The target is the toxin component of a MazF family toxin-antitoxin system.

Target sequence: MDIKLKEIDKDTLEVGDVVGIARKVSYGWGLSFRHQLIIPAKITRITPKRTKFFTDKFGEHDKKEIFYECDGDAGNENYLAKSFKCLSDGIYELSELKRKDRISAISDEDLPEVAEHMKTMMKILEKYKEK

Starting minibinder sequence: GFKFDDKELKDLAKLLAKFASKKNAKYAKQLLKAARDGDDEKFNDAFSKFKSIVRKERGDKFNPNDVDQVYMFYEKIKERN

Modelled complex:
């Protein structure tokens, strides 16, 4: 999917404007993922020389910071970043269940449903097992 | 429950230690207290000041993705569930 984030011209910004701040999602195994979270933040102050911008998240930003528009492709970028985080967190939690010997505690009632979701996921992932 | 528990505060302190200096120690303490109290306004105020000092100390080597990991962790705990 081709994602083209729109950069905001900082000279157009006013207090109260909402900007997108791109930040990496930590995945816990040292690999960067190609998509980032675009986090909306509201401008709370701009210095008189416009060398610093303050937002209601992440504090201050200098003039080099890239702000993105929160609409358009920002939604697609967020969706992919969150999807990878969900997968990454799920792998970690399953590993913890296995390590703590909690897999055998899954009830007879829950086990068939868990197994069916696992089958569906692994069918999608089959093409990534090789190479 | 937005208030950080003891384990979450310990993890936050470890992250803050990566950027600690004599000049920002006051704000690191304020960040931990605000997280314990669930006080978003005080956390954001202290973080802005903490980050400003980190920026000045690192100069051209400053990378907002590094120090903003502190804020990403705060938001993760604040929005858990």
């Amino acid at each position: 999917m081709d994602i083209k984030l729109k950069e905001i011209d900082k000279d157009t910004l006013e207090v109260g404007d909402v900007v997108g701040i791109a930040r990496k999602v930590s995945y816990g195994w040292g690999l960067s993922f190609r998509h980032q979270l675009i986090i909306p933040a509201k401008i709370t102050r701009i210095t008189p020389k416009r060398t610093k911008f303050f937002t209601d998240k992440f504090g201050e930003h200098d003039k080099k910071e890239i702000f993105y528009e929160c609409d358009g492709d920002a939604g697609n970028e967020n969706y992919l970043a969150k999807s990878f985080k969900c997968l990454s967190d799920g792998i970690y939690e399953l590993s913890e269940l296995k390590r703590k010997d909690r897999i055998s505690a899954i009830s007879d009632e829950d086990l068939p449903e868990v197994a069916e979701h696992m089958k569906t996921m692994m069918k999608i992932l089959e093409k990534y097992k090789e190479k | 429950g937005f208030k950080f528990d003891d384990k979450e505060l310990k993890d936050l302190a470890k992250l803050l230690a990566k950027f600690a200096s004599k000049k920002n120690a006051k704000y690191a303490k304020q960040l931990l207290k605000a997280a314990r109290d669930g006080d978003d306004e005080k956390f954001n105020d202290a973080f802005s000041k903490f980050k400003s000092i980190v920026r000045k100390e690192r100069g051209d080597k400053f990378n907002p993705n590094d120090v903003d990991q502190v804020y990403m962790f705060y938001e993760k705990i604040k929005e858990r569930n």

All structures and binding outcomes here are computed, and none has been checked by experiment.

## Step 1: F4L

Binder F4 sits in a loop, with no steady target contact. Next to the starting design, the F4L variant is predicted to bind better, and it becomes the incumbent. The leucine makes no steady contact either, but binder N44 gains contacts with target T55, D56 and K57, so the effect is presumably indirect.

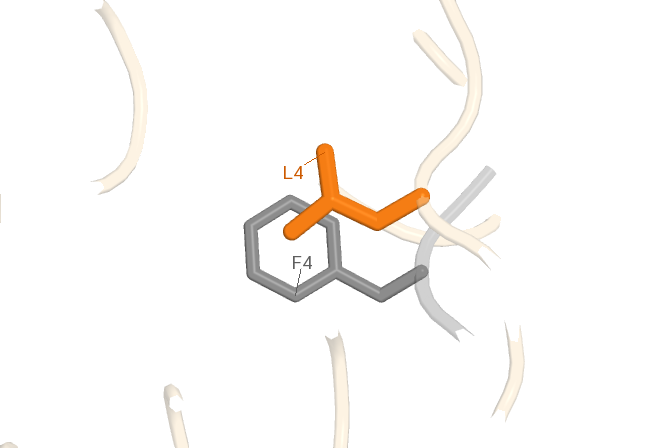
F4L, with the old side chain gray and the new one orange; target residues, blue in close-ups, are too distant to appear. Each close-up shows one of several predicted models, with close polar atoms joined by dashes; the text counts only contacts that most of the models share.

## Step 2: N44D

Binder N44, on helix 3, hydrogen-bonds to the target backbone at T55, F58 and G59 and rests against D56 and K57. With N44D, predicted binding weakens sharply, and N44 stays. No reliable complex emerges; a carboxylate probably sits badly beside backbone carbonyls and the acidic target D56.

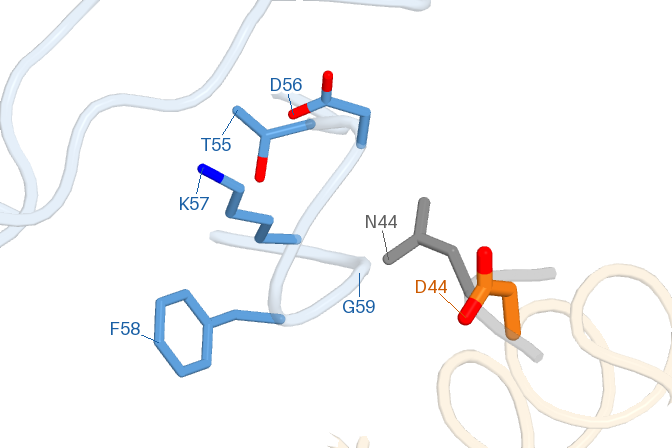
N44D beside target residues T55 through G59.

## Step 3: S48T and Y71D

Binder S48, on helix 3, touches target G59 and bonds to the E60 backbone. Binder Y71, on helix 4, lies against target K57 and F58 and bonds to the D56 backbone. With both substitutions installed, the design is expected to be an inferior binder, and it is dropped. The threonine meets target F54 and the aspartate keeps F58 but loses K57, while binder N44 loosens its hold. Either substitution could be responsible.

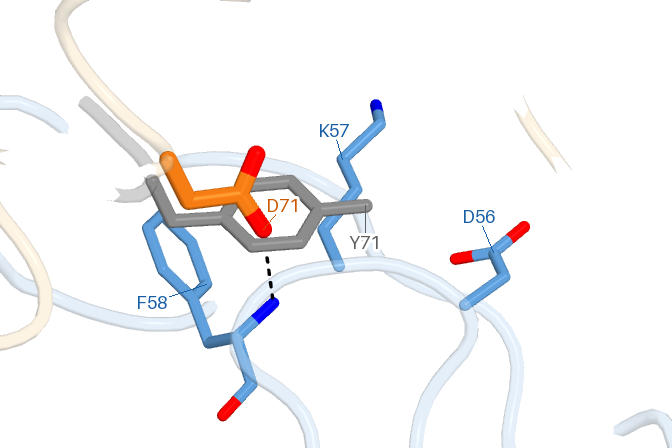
Y71D with target D56, K57 and F58.

## Step 4: K51M and M72G

Binder K51, on helix 3, hydrogen-bonds to the backbone of target F58 and E60; binder M72, on helix 4, contacts target R23, I39 and F58. Versus the incumbent, this variant is predicted to be much the weaker binder, and it is discarded. It finds no dependable placement, plausibly because methionine cannot donate those bonds and glycine leaves a hole.

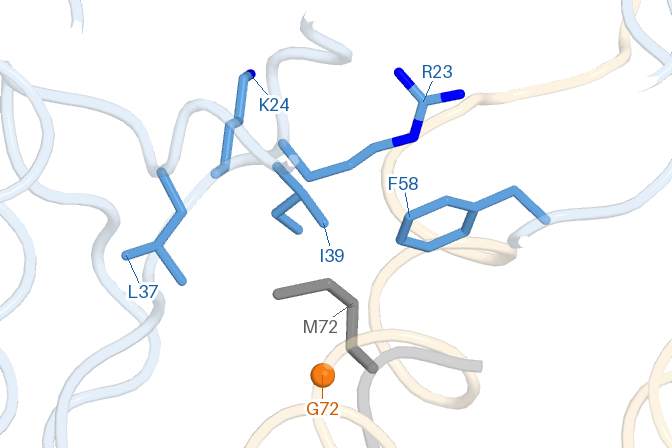
M72G overlaid on the earlier pose, near target R23, L37, I39 and F58.

## Step 5: K51L and D68Y

The backbone-binding K51 now changes along with binder D68, which reaches from helix 4 to touch target F58 and form a salt bridge with R23. What the pair does, basically, is cut predicted binding severely, so neither is kept. The modeled arrangement is too uncertain to read, though lost polar contacts and added bulk are both possible causes.

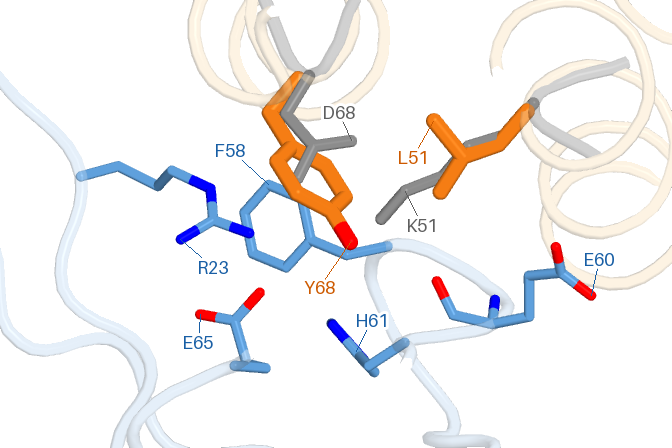
D68Y and K51L overlaid on the earlier pose, near target R23, F58 and E60.

## Step 6: K51D and D68K

These substitutions swap the charges of binder K51 and D68, both close to target R23. The variant's computed affinity comes out far behind the incumbent's, and the swap is rejected. No credible complex forms. I suspect the charges are not interchangeable: aspartate cannot donate to backbone carbonyls, and the new lysine would face an arginine.

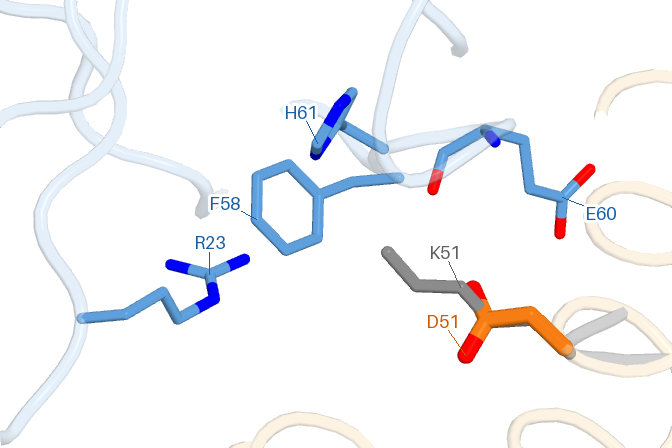
K51D overlaid on the earlier pose, with target R23, F58, E60 and H61.

## Step 7: Y71Q

Binder Y71 covers target K57 and F58 and bonds to the D56 backbone. Next to the incumbent, the Y71Q variant is predicted to bind about equally well, so tyrosine stays. Glutamine covers the same residues and bonds to the target F58 backbone instead, suggesting that the ring is dispensable.

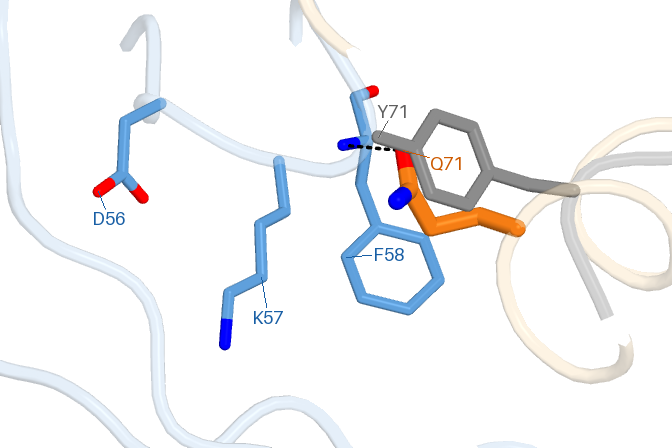
Y71Q with target D56, K57 and F58.

## Step 8: Q69N, K76L, K78Q and E79D

All four lie on binder helix 4. Q69, K78 and E79 have no steady target contact, while K76 sits near the like-charged target K85. With these substitutions, predicted binding improves, and all four enter the incumbent. Binder L76 now leans on target K85, and binder D79 forms a salt bridge with target K82. Trading repulsion for packing and attraction is the likely benefit, although no substitution is tested alone.

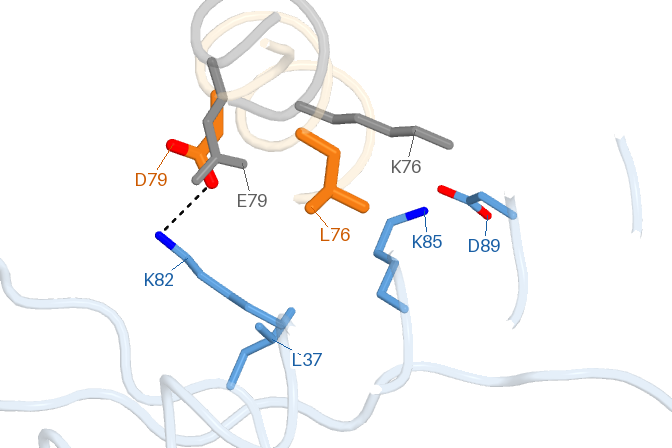
K76L and E79D with target L37, K82, K85 and D89.

## Step 9: K29R and E75V

Binder K29, on helix 2, has no steady contact; binder E75, on helix 4, touches target I39 and pairs with K57. With K29R and E75V installed, the design is expected to be a roughly equivalent binder, and the incumbent stands. The arginine finds no partner and the valine only grazes target I39 and F58, so the lost salt bridge seems to matter little.

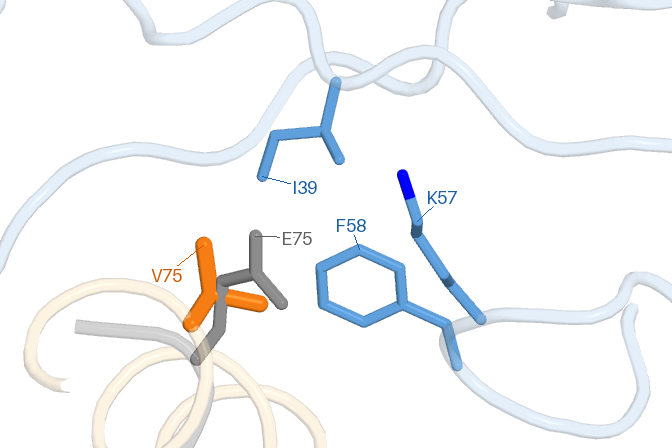
E75V with target I39, K57 and F58.

## Step 10: K7R and Y71Q

Binder K7, on helix 1, lacks a steady partner, and Y71 still lies against target K57 and F58. Versus the incumbent, this variant is modeled as about as good a binder, and it is not adopted. The arginine pairs with target E93 and the glutamine again bonds to the F58 backbone, gains perhaps offset by hydrogen bonds lost at binder N44.

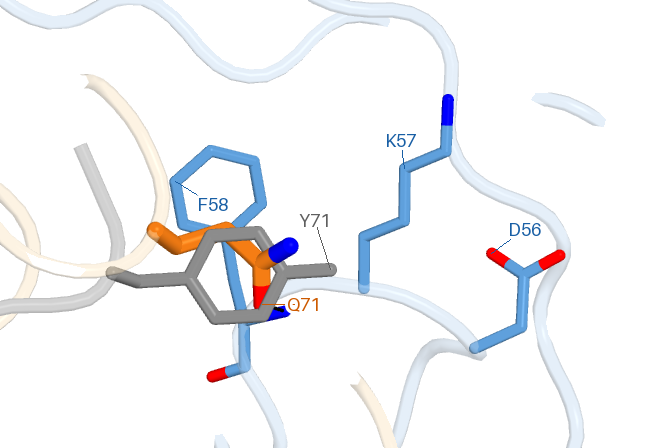
Y71Q beside target D56, K57 and F58.

## Step 11: S48T

Binder S48, which contacts target G59 and the E60 backbone, now changes alone. What S48T does is leave predicted binding about where it was, and serine stays. Threonine gives up the hydrogen bond but touches target F54 as well as G59. This points to Y71D as the liability in step 3, though the background differs.

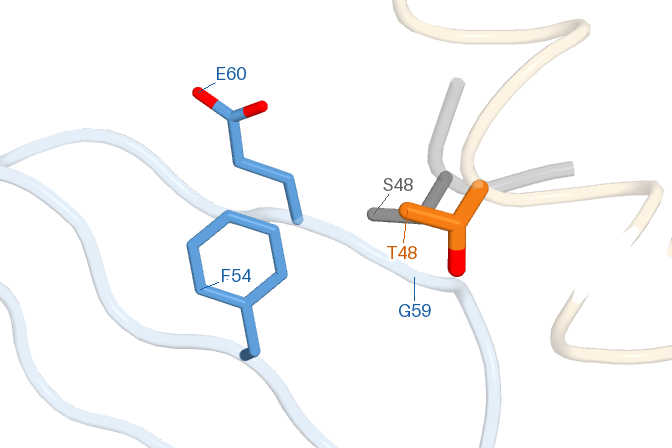
S48T with target F54, G59 and E60.

## Step 12: K51Y and Y71Q

Binder K51 holds the backbone of target F58 and E60, while Y71 covers target K57 and F58. Set against the incumbent, the variant's predicted affinity comes out far behind, and it is dropped. The binder shifts, and its new tyrosine touches target F58 and G59 without the lysine's hydrogen bonds. Since Y71Q is tolerated elsewhere, K51Y is the likely cause.

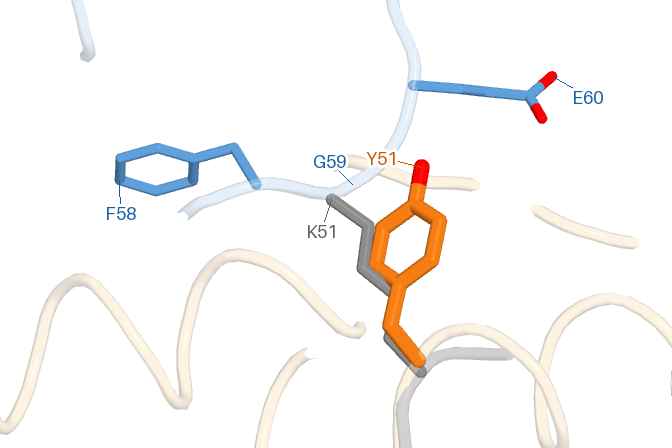
K51Y with target F58, G59 and E60, the old binder overlaid on the new pose.

## Step 13: K51R

This substitution keeps the positive charge with which binder K51 meets the target backbone. Next to the incumbent, the K51R variant is predicted to bind far worse, so lysine stays. Arginine still bonds to target F58 and E60, and although binder N44 loses contacts, similar losses are tolerated elsewhere. The contacts don't explain so large a drop; perhaps the broader guanidinium fits poorly.

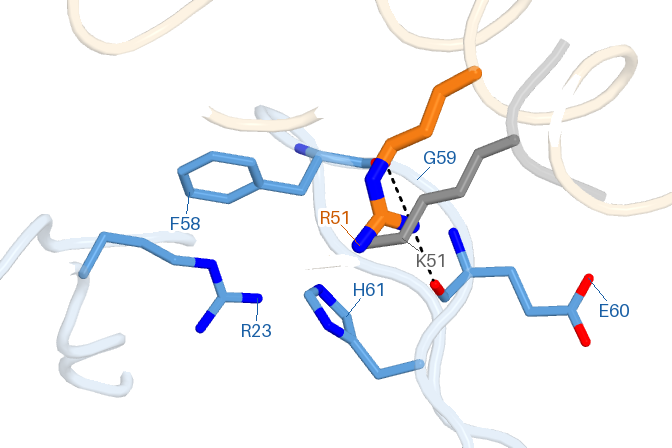
K51R with target R23 and F58 through H61.

## Step 14: N65D and D68S

On helix 4, binder N65 only brushes target A22 and R23, while binder D68 makes the salt bridge to that arginine. With N65D and D68S, predicted binding holds roughly steady, and the incumbent remains. The serine still touches target R23 and F58, and the new aspartate takes over the salt bridge. Apparently the acid can come from either position.

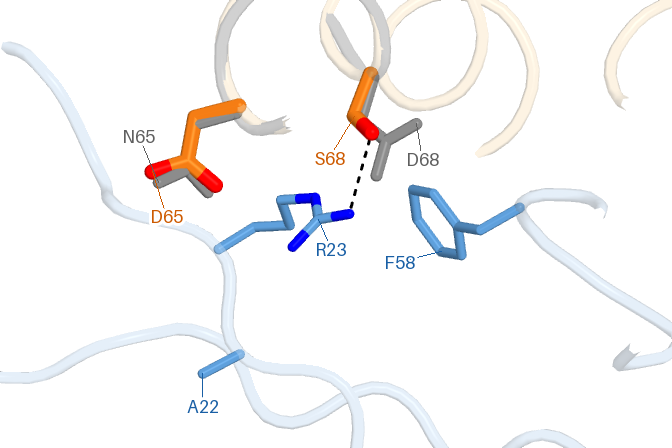
D68S and N65D with target A22, R23 and F58.

## Step 15: N44D, K51M, R55K and P64D

Binder N44 and K51 grip the target backbone. Binder R55, on helix 3, pairs with target E60 and D62, and binder P64, on helix 4, skims target R23. With all four substitutions installed, the design is expected to be a greatly inferior binder, and none is kept. It has no trustworthy placement. N44D, damaging on its own, may be enough to account for this.

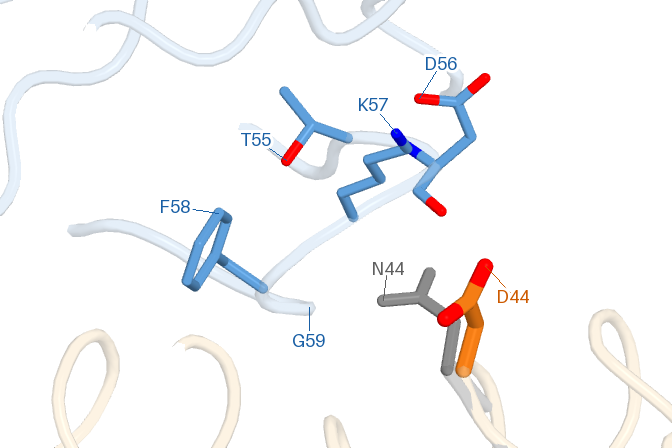
N44D overlaid on the earlier pose, beside target T55 through G59.

## Step 16: N65Q and M72V

Binder N65 hardly reaches target A22 and R23, whereas binder M72 spreads across target R23, L37, I39 and F58. Versus the incumbent, this variant is predicted to be the stronger binder, and both substitutions are carried forward. Glutamine lies against target R23 and K24 and bonds to the K24 backbone; valine keeps R23 and F58, while binder L76 picks up target L37. Glutamine's extra reach plausibly helps, but the two effects cannot be separated.

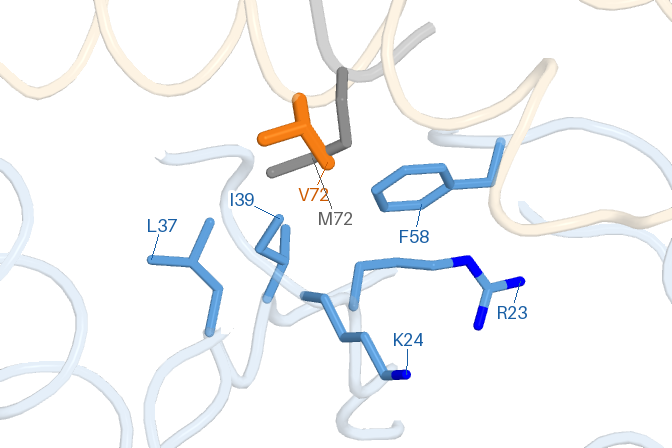
M72V with target R23, K24, L37, I39 and F58.

## Step 17: K51D

Binder K51 still bonds to the backbone of target F58 and E60, close to the positive R23. What K51D does is reduce predicted binding drastically, and lysine is retained. No convincing complex remains, suggesting that the lysine's fit against the backbone outweighs any repulsion from target R23.

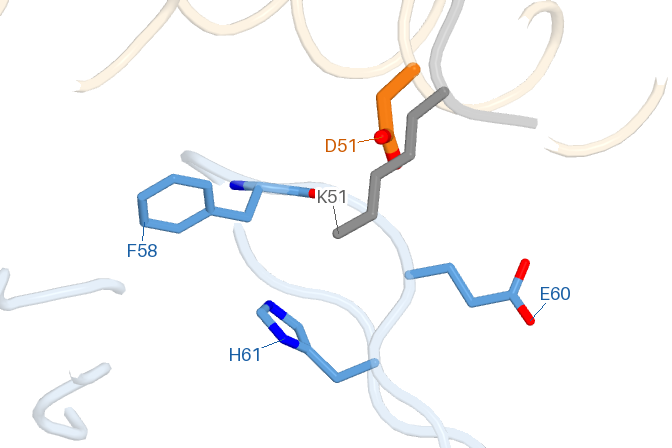
K51D overlaid on the earlier pose, with target F58, E60 and H61.

## What this target wants

The best design comes from step 16 and is predicted to bind far better than the start. It carries F4L, N65Q, Q69N, M72V, K76L, K78Q and E79D.

Final sequence: GFKLDDKELKDLAKLLAKFASKKNAKYAKQLLKAARDGDDEKFNDAFSKFKSIVRKERGDKFNPQDVDNVYVFYELIQDRN

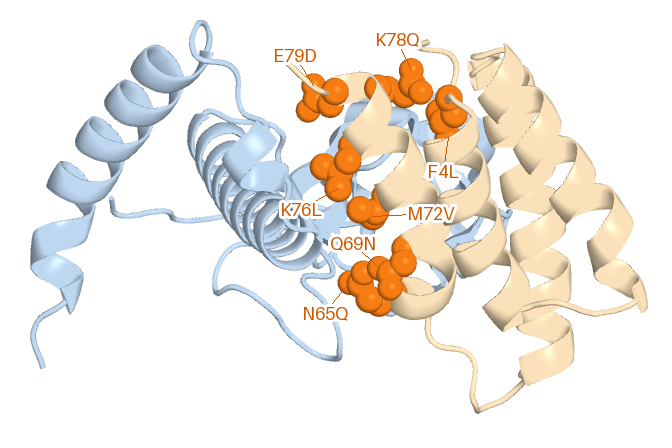
The final complex, with the target pale blue, the binder pale orange and side chains that differ from the start as orange spheres.

On binder helix 3, the predictions favor hydrogen-bond donors facing the target backbone from D56 to E60: a neutral N44, an R55 that also pairs with target E60, and above all K51. Every variant lacking that lysine fares far worse, even with arginine in its place.

Target F58 is enclosed by binder F47, D68, Y71 and V72, with glutamine acceptable at 71 and methionine also serving at 72. Target R23 appears to want an acid at binder position 68, or alternatively 65; with D68 present, the favored design uses Q65 to reach the target K24 backbone. Farther along helix 4, the predictions favor a nonpolar 76 beside target K85 and an acidic 79 beside target K82, though these arrive only as part of a group.

They argue against replacing binder K51 or putting aspartate at 44 and, less certainly, against aspartate at 71, glycine at 72, and a bulky or positive side chain at 68.